# Substitutions in a nanobody directed at a phage head completion protein

The nanobody (VHH) covered a mostly helical surface of a head completion protein from unclassified Caudoviricetes. There, small and branched nonpolar side chains lay between a pair of lysines and an acidic patch, bordered by the N-terminus and nearby loops. All structures and outcomes described here were computed, and none was measured in a laboratory.

Target sequence: MLLTDLEACLDIKIAPEKEGTYKKRLAAAIDEAITYCNNDFKNAAGELEIPDGAQMGIALLVKGSFEQHNVQSQSLGDMSKSFFQGGTATAGYTKLNAYKRGKKVGYR

Starting nanobody: EVQLVESGGGQVETGGSLRLSCQASGSTDEILWMAWFRQRPGKEREFVATIRIFRGETTYGSSVKGRFTISRDNAKSTVYLQMNSLKPEDTAVYYCYAQEPTGRSWGQGTQVTVSS

Folding the sequences together gives this model.
Amino acid sequence: MLLTDLEACLDIKIAPEKEGTYKKRLAAAIDEAITYCNNDFKNAAGELEIPDGAQMGIALLVKGSFEQHNVQSQSLGDMSKSFFQGGTATAGYTKLNAYKRGKKVGYR
Amino acid sequence: EVQLVESGGGQVETGGSLRLSCQASGSTDEILWMAWFRQRPGKEREFVATIRIFRGETTYGSSVKGRFTISRDNAKSTVYLQMNSLKPEDTAVYYCYAQEPTGRSWGQGTQVTVSS
Repeated sequence: MLLTDLEACLDIKIAPEKEGTYKKRLAAAIDEAITYCNNDFKNAAGELEIPDGAQMGIALLVKGSFEQHNVQSQSLGDMSKSFFQGGTATAGYTKLNAYKRGKKVGYR
Repeated sequence: EVQLVESGGGQVETGGSLRLSCQASGSTDEILWMAWFRQRPGKEREFVATIRIFRGETTYGSSVKGRFTISRDNAKSTVYLQMNSLKPEDTAVYYCYAQEPTGRSWGQGTQVTVSS
């Protein structure tokens, strides 16, 4: 999923000086989507390939991360938990619901 | 774009230990997970271990679980593979792997040889 895909989903233009921040938040949002969906989004070649509907959900998680006033920047390992709350993030999770997978060992 | 450099390979006797390192450089802030794969003589490349960079969650191949440990040092953009209780069947080229949102990167590999 490219930054240009994120721009298209949100109908925004990302300034060059903000690309680093958006790249980090996109990576964190993809990690959150993998966990939430229990889905690594791998294609037949074993590469990451995110369907368009899931891309919209991920984009909404990124947008919601900028709307959280209490979020503290931490290591990349901790960003996903703090950034993905609120109404916009909830809309993101709603889009992701279609891509959830159950595991054999009884977790959802 | 990420570049990966493996080190720490070599020759060791059965029952011995080795620690592999993989240093990532370039756009390392975008890495979703890193992994070790290996290619044994005459075999296809196979999964060894993975670590999710954001969460630290680890997963292992069944043949190495309990003997190998993957870990990370995010400050150095480095992952490690501690290999204990080595067996001749662990002889392989070990490859570092990184997954980004837009692509994947492989290292050149490091040879591990376990003698009887």

Residues are numbered sequentially along each chain, without an antibody numbering scheme. In the starting complex, CDR1 met target K23, K24, A27, I30 and K42, CDR2 lay around target D31, and CDR3 reached from the target's N-terminus to its E47 and L48. Every substitution was in the binder, and each mutant was made from and compared with the incumbent, the best design up to that point.

## 1. R52H

Binder R52, in CDR2, formed a salt bridge with target D31 and hydrogen bonds with target T35 and the D31 backbone. With R52H, predicted binding went down sharply. The mutant could not be placed reliably on the target. Histidine is shorter than arginine and mostly neutral, so it probably supplied neither the reach nor the charge for these interactions.

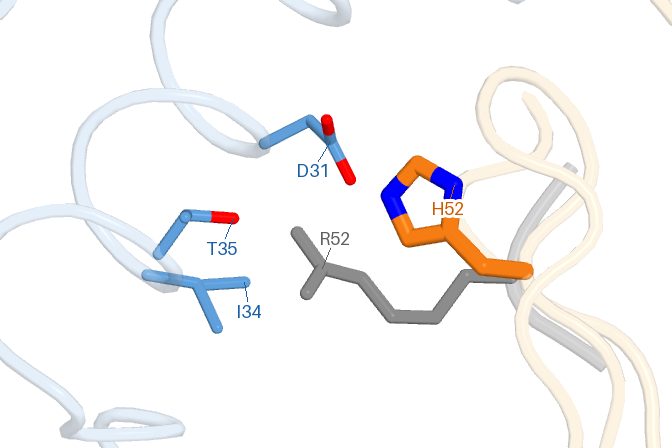
R52H overlaid on the incumbent's pose, with the old side chain in gray, the new one in orange and target D31, I34 and T35 in blue. Only one of the repeated predictions is pictured each time, with dashes for its possible hydrogen bonds; the text counts only contacts that most of the models share.

## 2. R55G

Binder R55, also in CDR2, lay against target D31 and T35, with salt bridges to target D31 and E32 and a hydrogen bond to T35. According to the prediction, R55G made the binder worse at holding the target. Glycine kept no consistent contact, and the loss of a positive charge over the acidic patch was the likely cause.

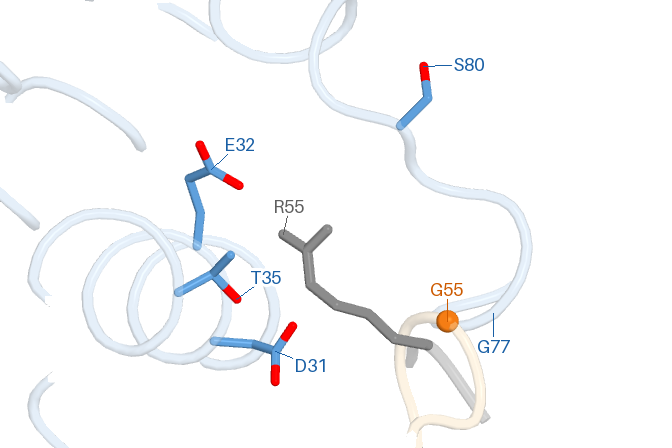
R55G beside target D31, E32 and T35.

## 3. R104S

In CDR3, binder R104 rested against target E47 and formed a salt bridge with it. According to the structural model, R104S left binding essentially unaffected, and the incumbent was retained. Serine made no persistent contact, but binder Q99 gained a hydrogen bond to the backbone of target L48. Either the salt bridge contributed little or the new bond may have offset its loss.

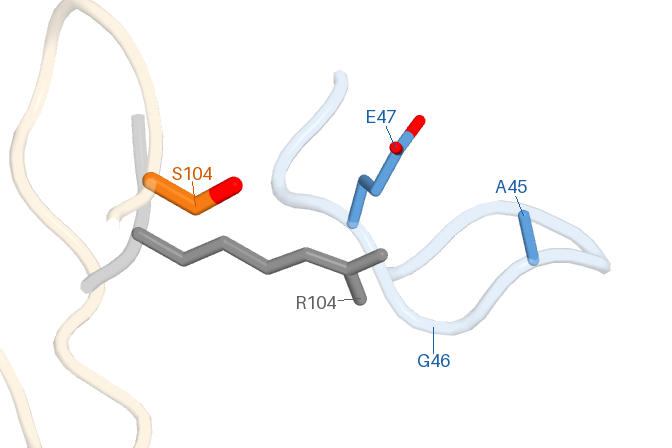
R104S beside target A45, G46 and E47.

## 4. F54E

The ring of binder F54, in CDR2, lay across target A27, A28, D31 and L76. Predicted binding fell steeply with F54E. No dependable binding orientation emerged. Glutamate would remove the ring from a largely nonpolar patch and bring a negative charge close to target D31, and both effects probably counted against it.

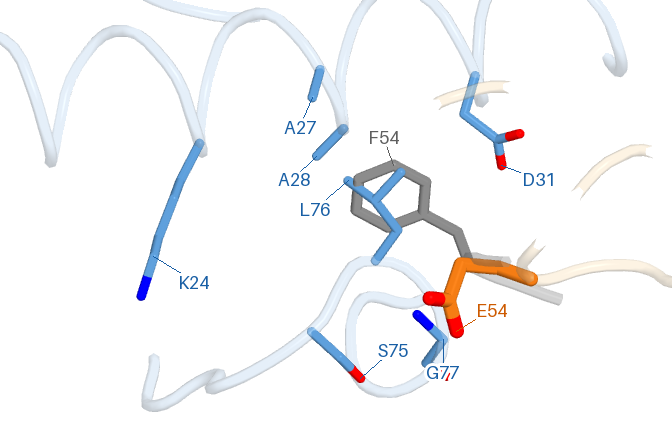
F54E among target residues including A27, A28, D31 and L76.

## 5. R104G

R104G removed the binder side chain that paired with target E47. The prediction was that it weakened the binder's hold. Glycine had no stable contact with the target, but neither had the tolerated serine, so the lost salt bridge alone did not explain the result. Glycine may have made CDR3 too flexible.

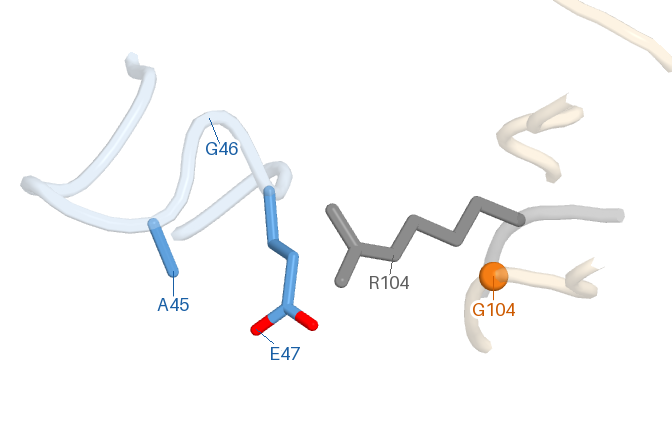
R104G next to target A45, G46 and E47.

## 6. F54Y

F54Y added a hydroxyl to the binder ring that covered target A27, A28, D31 and L76. In the structural model, this decreased binding. The mutant's placement was uncertain, so its contacts could not be assigned. The hydroxyl may have crowded the site or been buried without a hydrogen-bonding partner.

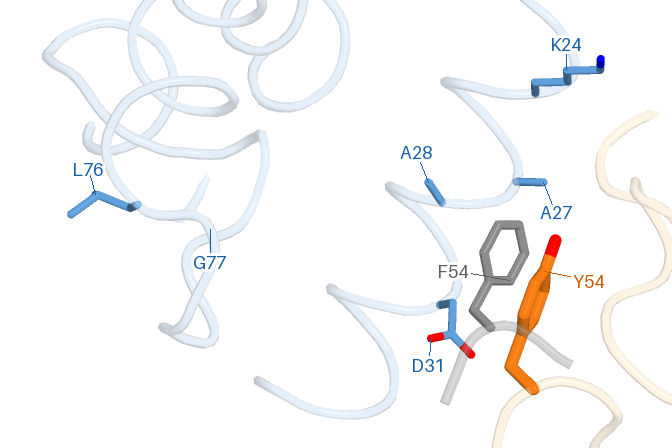
F54Y with target K24, A27, A28, D31, L76 and G77.

## 7. T102M

Binder T102, in CDR3, sat against target L2. With T102M, computed binding went down. Methionine kept the L2 contact and also reached target K23, so the contacts alone did not account for the decline. A long, flexible side chain may have been costly to accommodate beside the target's N-terminus.

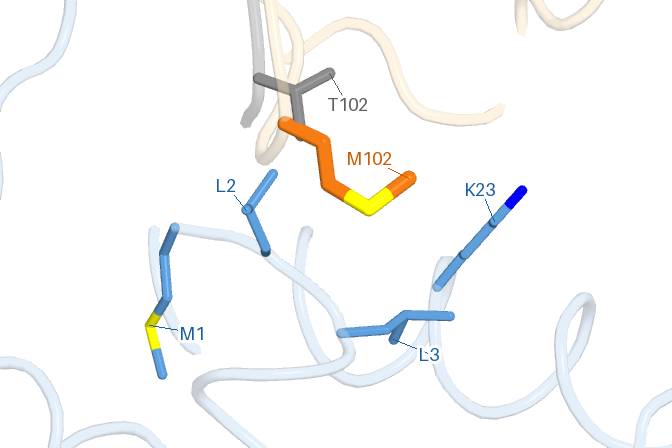
T102M near target M1, L2, L3 and K23.

## 8. E30K and W33V

In CDR1, binder E30 touched target K23, and binder W33 touched target K42. According to the prediction, E30K and W33V together made the binder much worse at holding the target. The complex had no well-defined arrangement. Repulsion between the new lysine and target K23 was plausible, as was lost packing from the tryptophan ring, but the effects could not be separated.

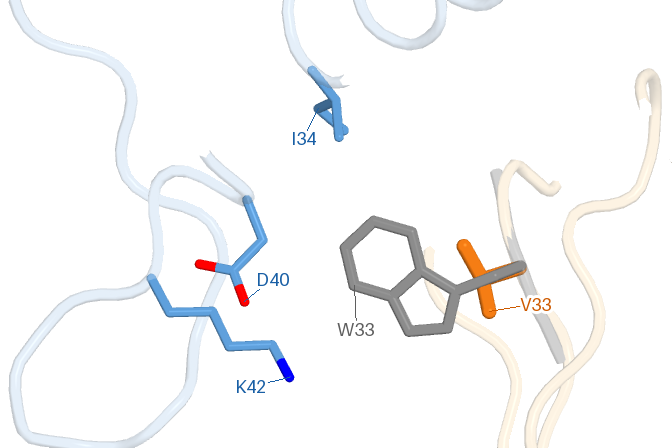
W33V overlaid on the incumbent's pose, with target I34, D40 and K42.

## 9. R52T

R52T put a short polar residue in place of the binder arginine that bonded to target D31 and T35. According to the structural model, it greatly decreased binding. No reliable pose was obtained. Threonine can form hydrogen bonds, but it is uncharged and was probably too short to reach the arginine's partners.

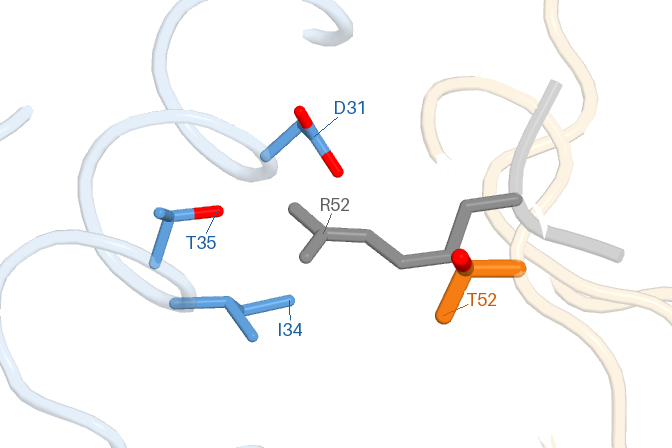
R52T facing target D31, I34 and T35.

## 10. R52Y

R52Y exchanged the same binder arginine, the partner of target D31 and T35, for a large aromatic residue. Predicted binding dropped sharply, and the mutant's position on the target was unresolved. Taken with histidine and threonine, tyrosine suggested that neither bulk nor hydrogen bonding could stand in for arginine's positively charged tip.

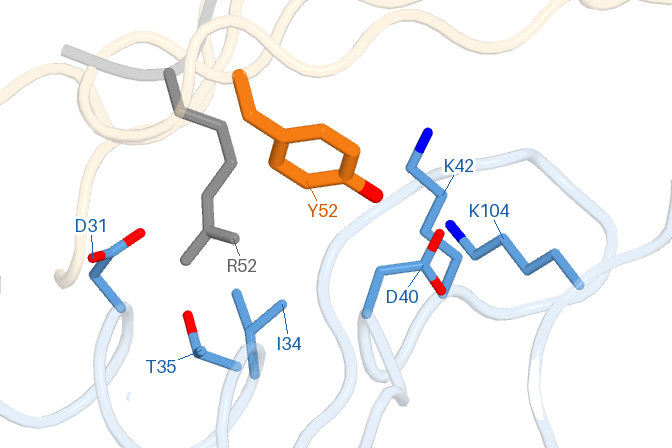
R52Y with target residues including D31, I34, T35, D40 and K42.

## 11. F54V

F54V placed a smaller nonpolar residue where the binder's ring had met target A27, A28, D31 and L76. The mutant was predicted to hold the target less well. Valine touched only target L76, having lost the contacts with the helix. Nonpolar character alone seemed insufficient without the span of the ring.

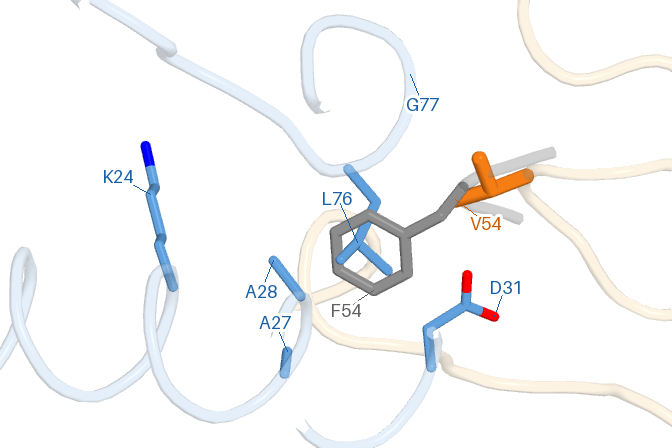
F54V near target A27, A28, D31 and L76.

## 12. Q99W

Binder Q99, in CDR3, leaned on target L48. In the model, Q99W caused a large decrease in binding. No trustworthy arrangement was available to show its contacts. The rigid indole was probably too bulky for the space beside target L48, even though that neighbor is nonpolar.

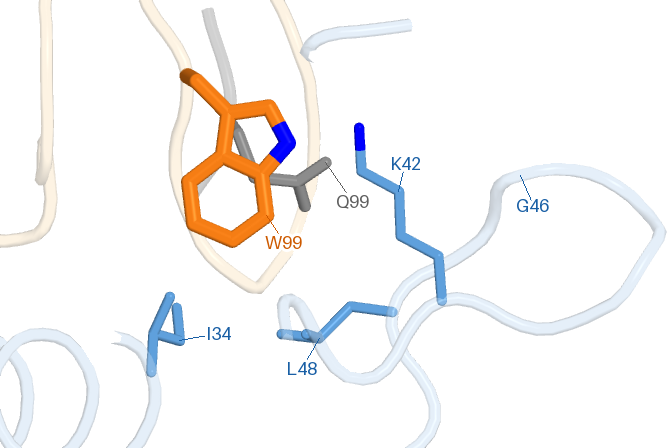
Q99W among target I34, K42, G46 and L48.

## 13. Y97N

Binder Y97, at the base of CDR3, only grazed target G46. With Y97N, predicted binding went up, and this mutant replaced the starting design as the incumbent. Asparagine made no lasting contact with the target, so no new interaction explained the gain. Removing a large ring from the interface edge may have let the neighboring loops settle more easily.

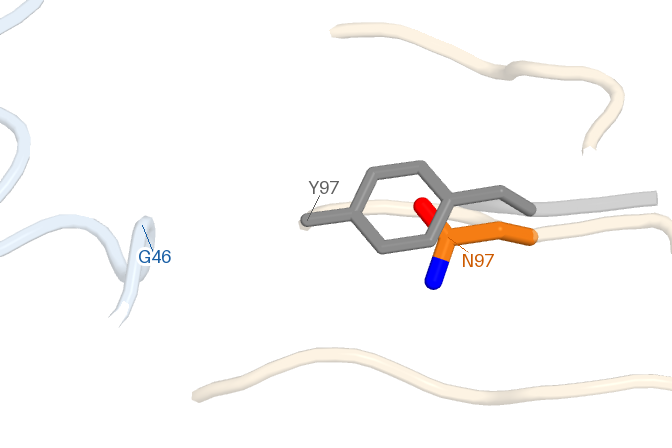
Y97N beside target G46.

## 14. R104Y

In the Y97N incumbent, binder R104 lay against target E47. According to the prediction, R104Y made the binder far worse at holding the target. Tyrosine still touched E47, but the binder shifted on the target. Accommodating a rigid ring beside this loop may have disturbed the fit elsewhere.

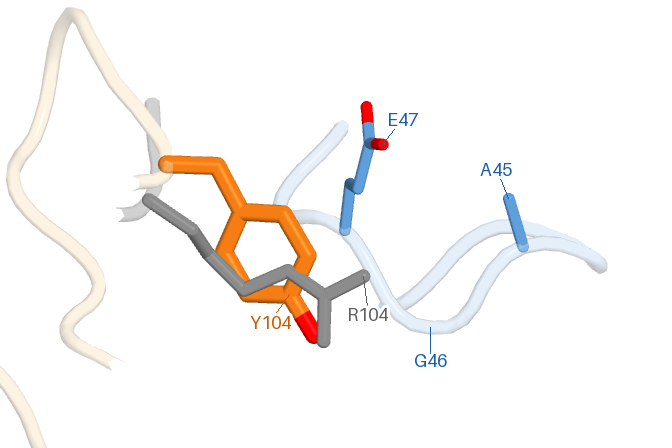
R104Y alongside target A45, G46 and E47.

## 15. T102S

T102S removed a methyl group from the binder residue that contacted target L2. According to the structural model, it increased binding, and it was carried forward with Y97N. Serine only brushed target M1 and L2, but new packing appeared elsewhere: binder W33 with target L48, binder R52 with target I34, and binder P101 with target L26. The smaller residue probably let the nanobody sit closer, a reading consistent with the decline predicted for methionine.

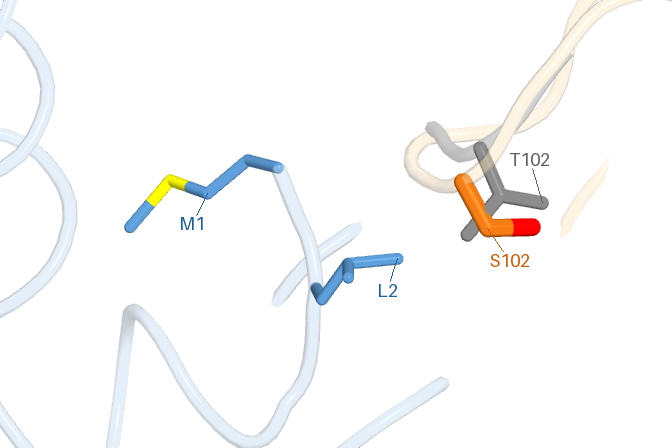
T102S next to target M1 and L2.

## 16. R104L

In the incumbent carrying Y97N and T102S, binder R104 touched target E47 and hydrogen-bonded to the backbone of target A45 and G46. Computed binding declined with R104L. Leucine stayed against E47 but could not make those hydrogen bonds, and binder framework residue F47 lost its contact with target Y107. Because serine had been tolerated in the starting design, the position seemed to suit a polar, nonaromatic side chain without strictly requiring a charge.

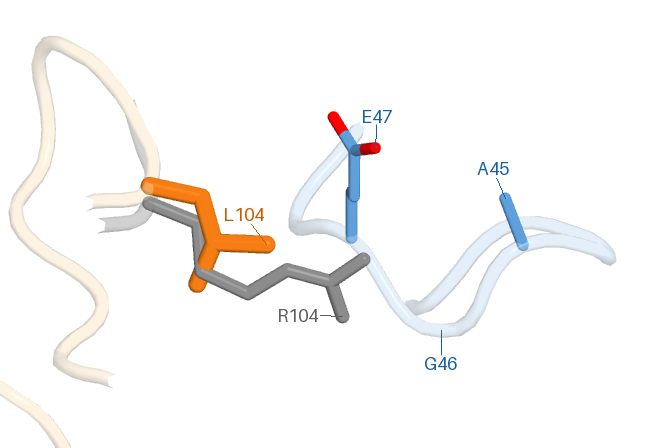
R104L with target A45, G46 and E47.

## 17. E30T and L32V

In CDR1, binder E30 contacted target K23, while binder L32 covered target A27 and I30. E30T and L32V together were predicted to improve the binder's hold, and both joined Y97N and T102S in the incumbent. Threonine touched target K24 as well as K23, valine kept the leucine's partners, and binder F54 gained a contact with target M79. Shorter, β-branched side chains may have fitted CDR1 more snugly to the helix, although neither substitution could be credited individually.

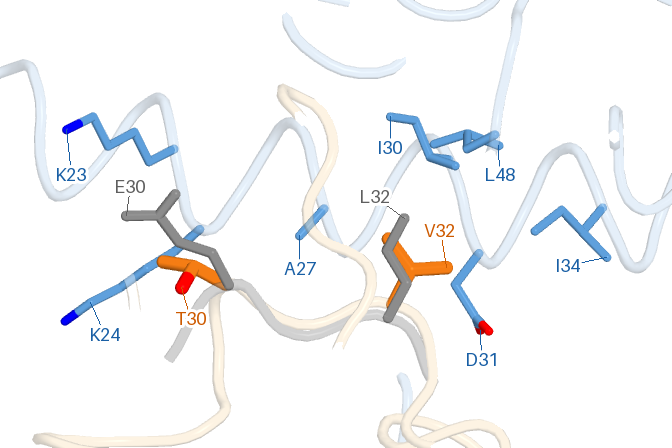
E30T and L32V with target residues including K23, K24, A27 and I30.

## 18. R52P and S102T

Binder R52 now lay against target I34 in addition to bonding with target D31 and T35, while binder S102 lightly touched target M1 and L2. In the structural model, R52P combined with the reversion S102T greatly decreased binding. The mutant adopted no clear orientation. Proline would remove the arginine's interactions and could distort CDR2, and threonine might undo the closer seating. Earlier mutants made both explanations plausible, but this pair did not apportion the loss.

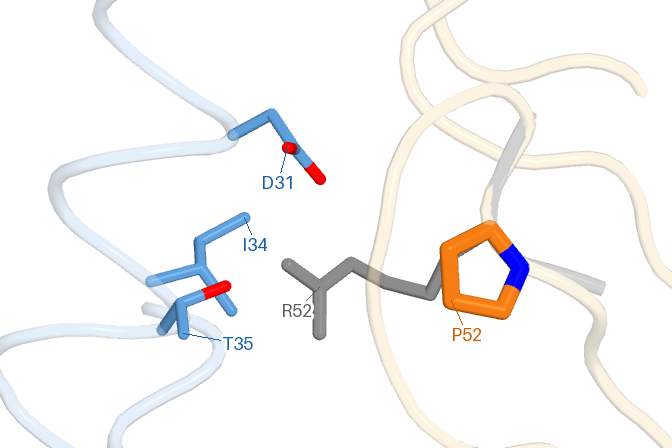
R52P opposite target D31, I34 and T35.

## 19. T28W

Binder T28, in CDR1, had no regular contact with the target. With T28W, predicted binding stayed about the same, and the substitution was not adopted. Tryptophan likewise found no stable partner, suggesting that this position lay outside the working interface.

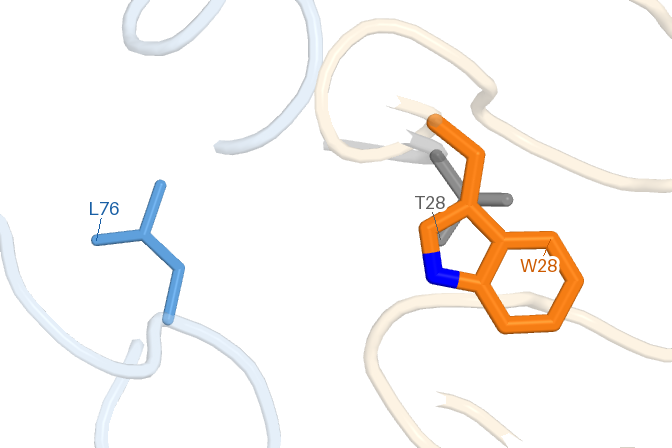
T28W shown with target L76.

## The final design and the target's preferences

The best design was mutant 17, which carried E30T, L32V, Y97N and T102S. Its predicted binding was far better than that of the starting nanobody, and its interface was modelled with confidence.

Final nanobody: EVQLVESGGGQVETGGSLRLSCQASGSTDTIVWMAWFRQRPGKEREFVATIRIFRGETTYGSSVKGRFTISRDNAKSTVYLQMNSLKPEDTAVYYCNAQEPSGRSWGQGTQVTVSS

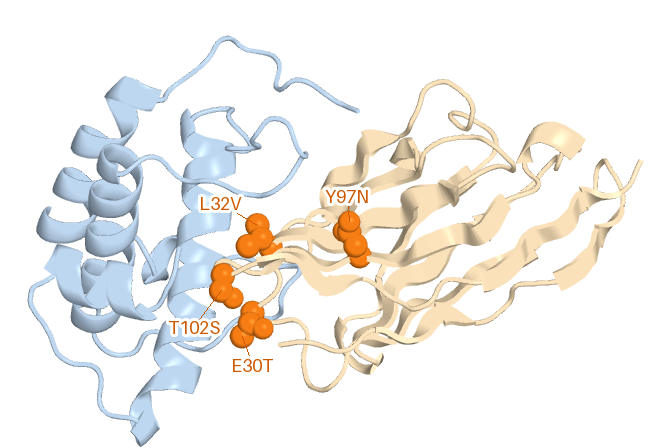
The whole final complex, with the target in pale blue, the binder in pale orange and the side chains that differ from the start as orange spheres.

The predictions favored a binder anchored by CDR2. Arginines at binder positions 52 and 55 supplied positive charge and hydrogen bonds to the patch formed by target D31, E32 and T35, and every mutant lacking R52 fared far worse. Binder position 54 was best served by phenylalanine, which spanned from target A27 and A28 to L76 and M79. Smaller, hydroxylated and especially acidic replacements were disfavored there.

Around this anchor, the predictions favored compact binder residues: threonine at 30 together with valine at 32, asparagine at 97 and serine at 102. They also supported keeping binder Q99 against target L48 and a polar residue at binder position 104, where arginine was retained and serine had performed comparably. Binder W33, which lay against target I34, K42 and L48, was changed only as part of a pair. Binder D29, paired with target K24, and binder P101, which met target M1 and the helix, were never varied, so their importance rested on modelled contacts alone.

The changes to avoid, according to the predictions, were removal of either CDR2 arginine, loss of the plain ring at 54, the combination of E30K and W33V, larger side chains at 99 or 102, and glycine, leucine or tyrosine at 104.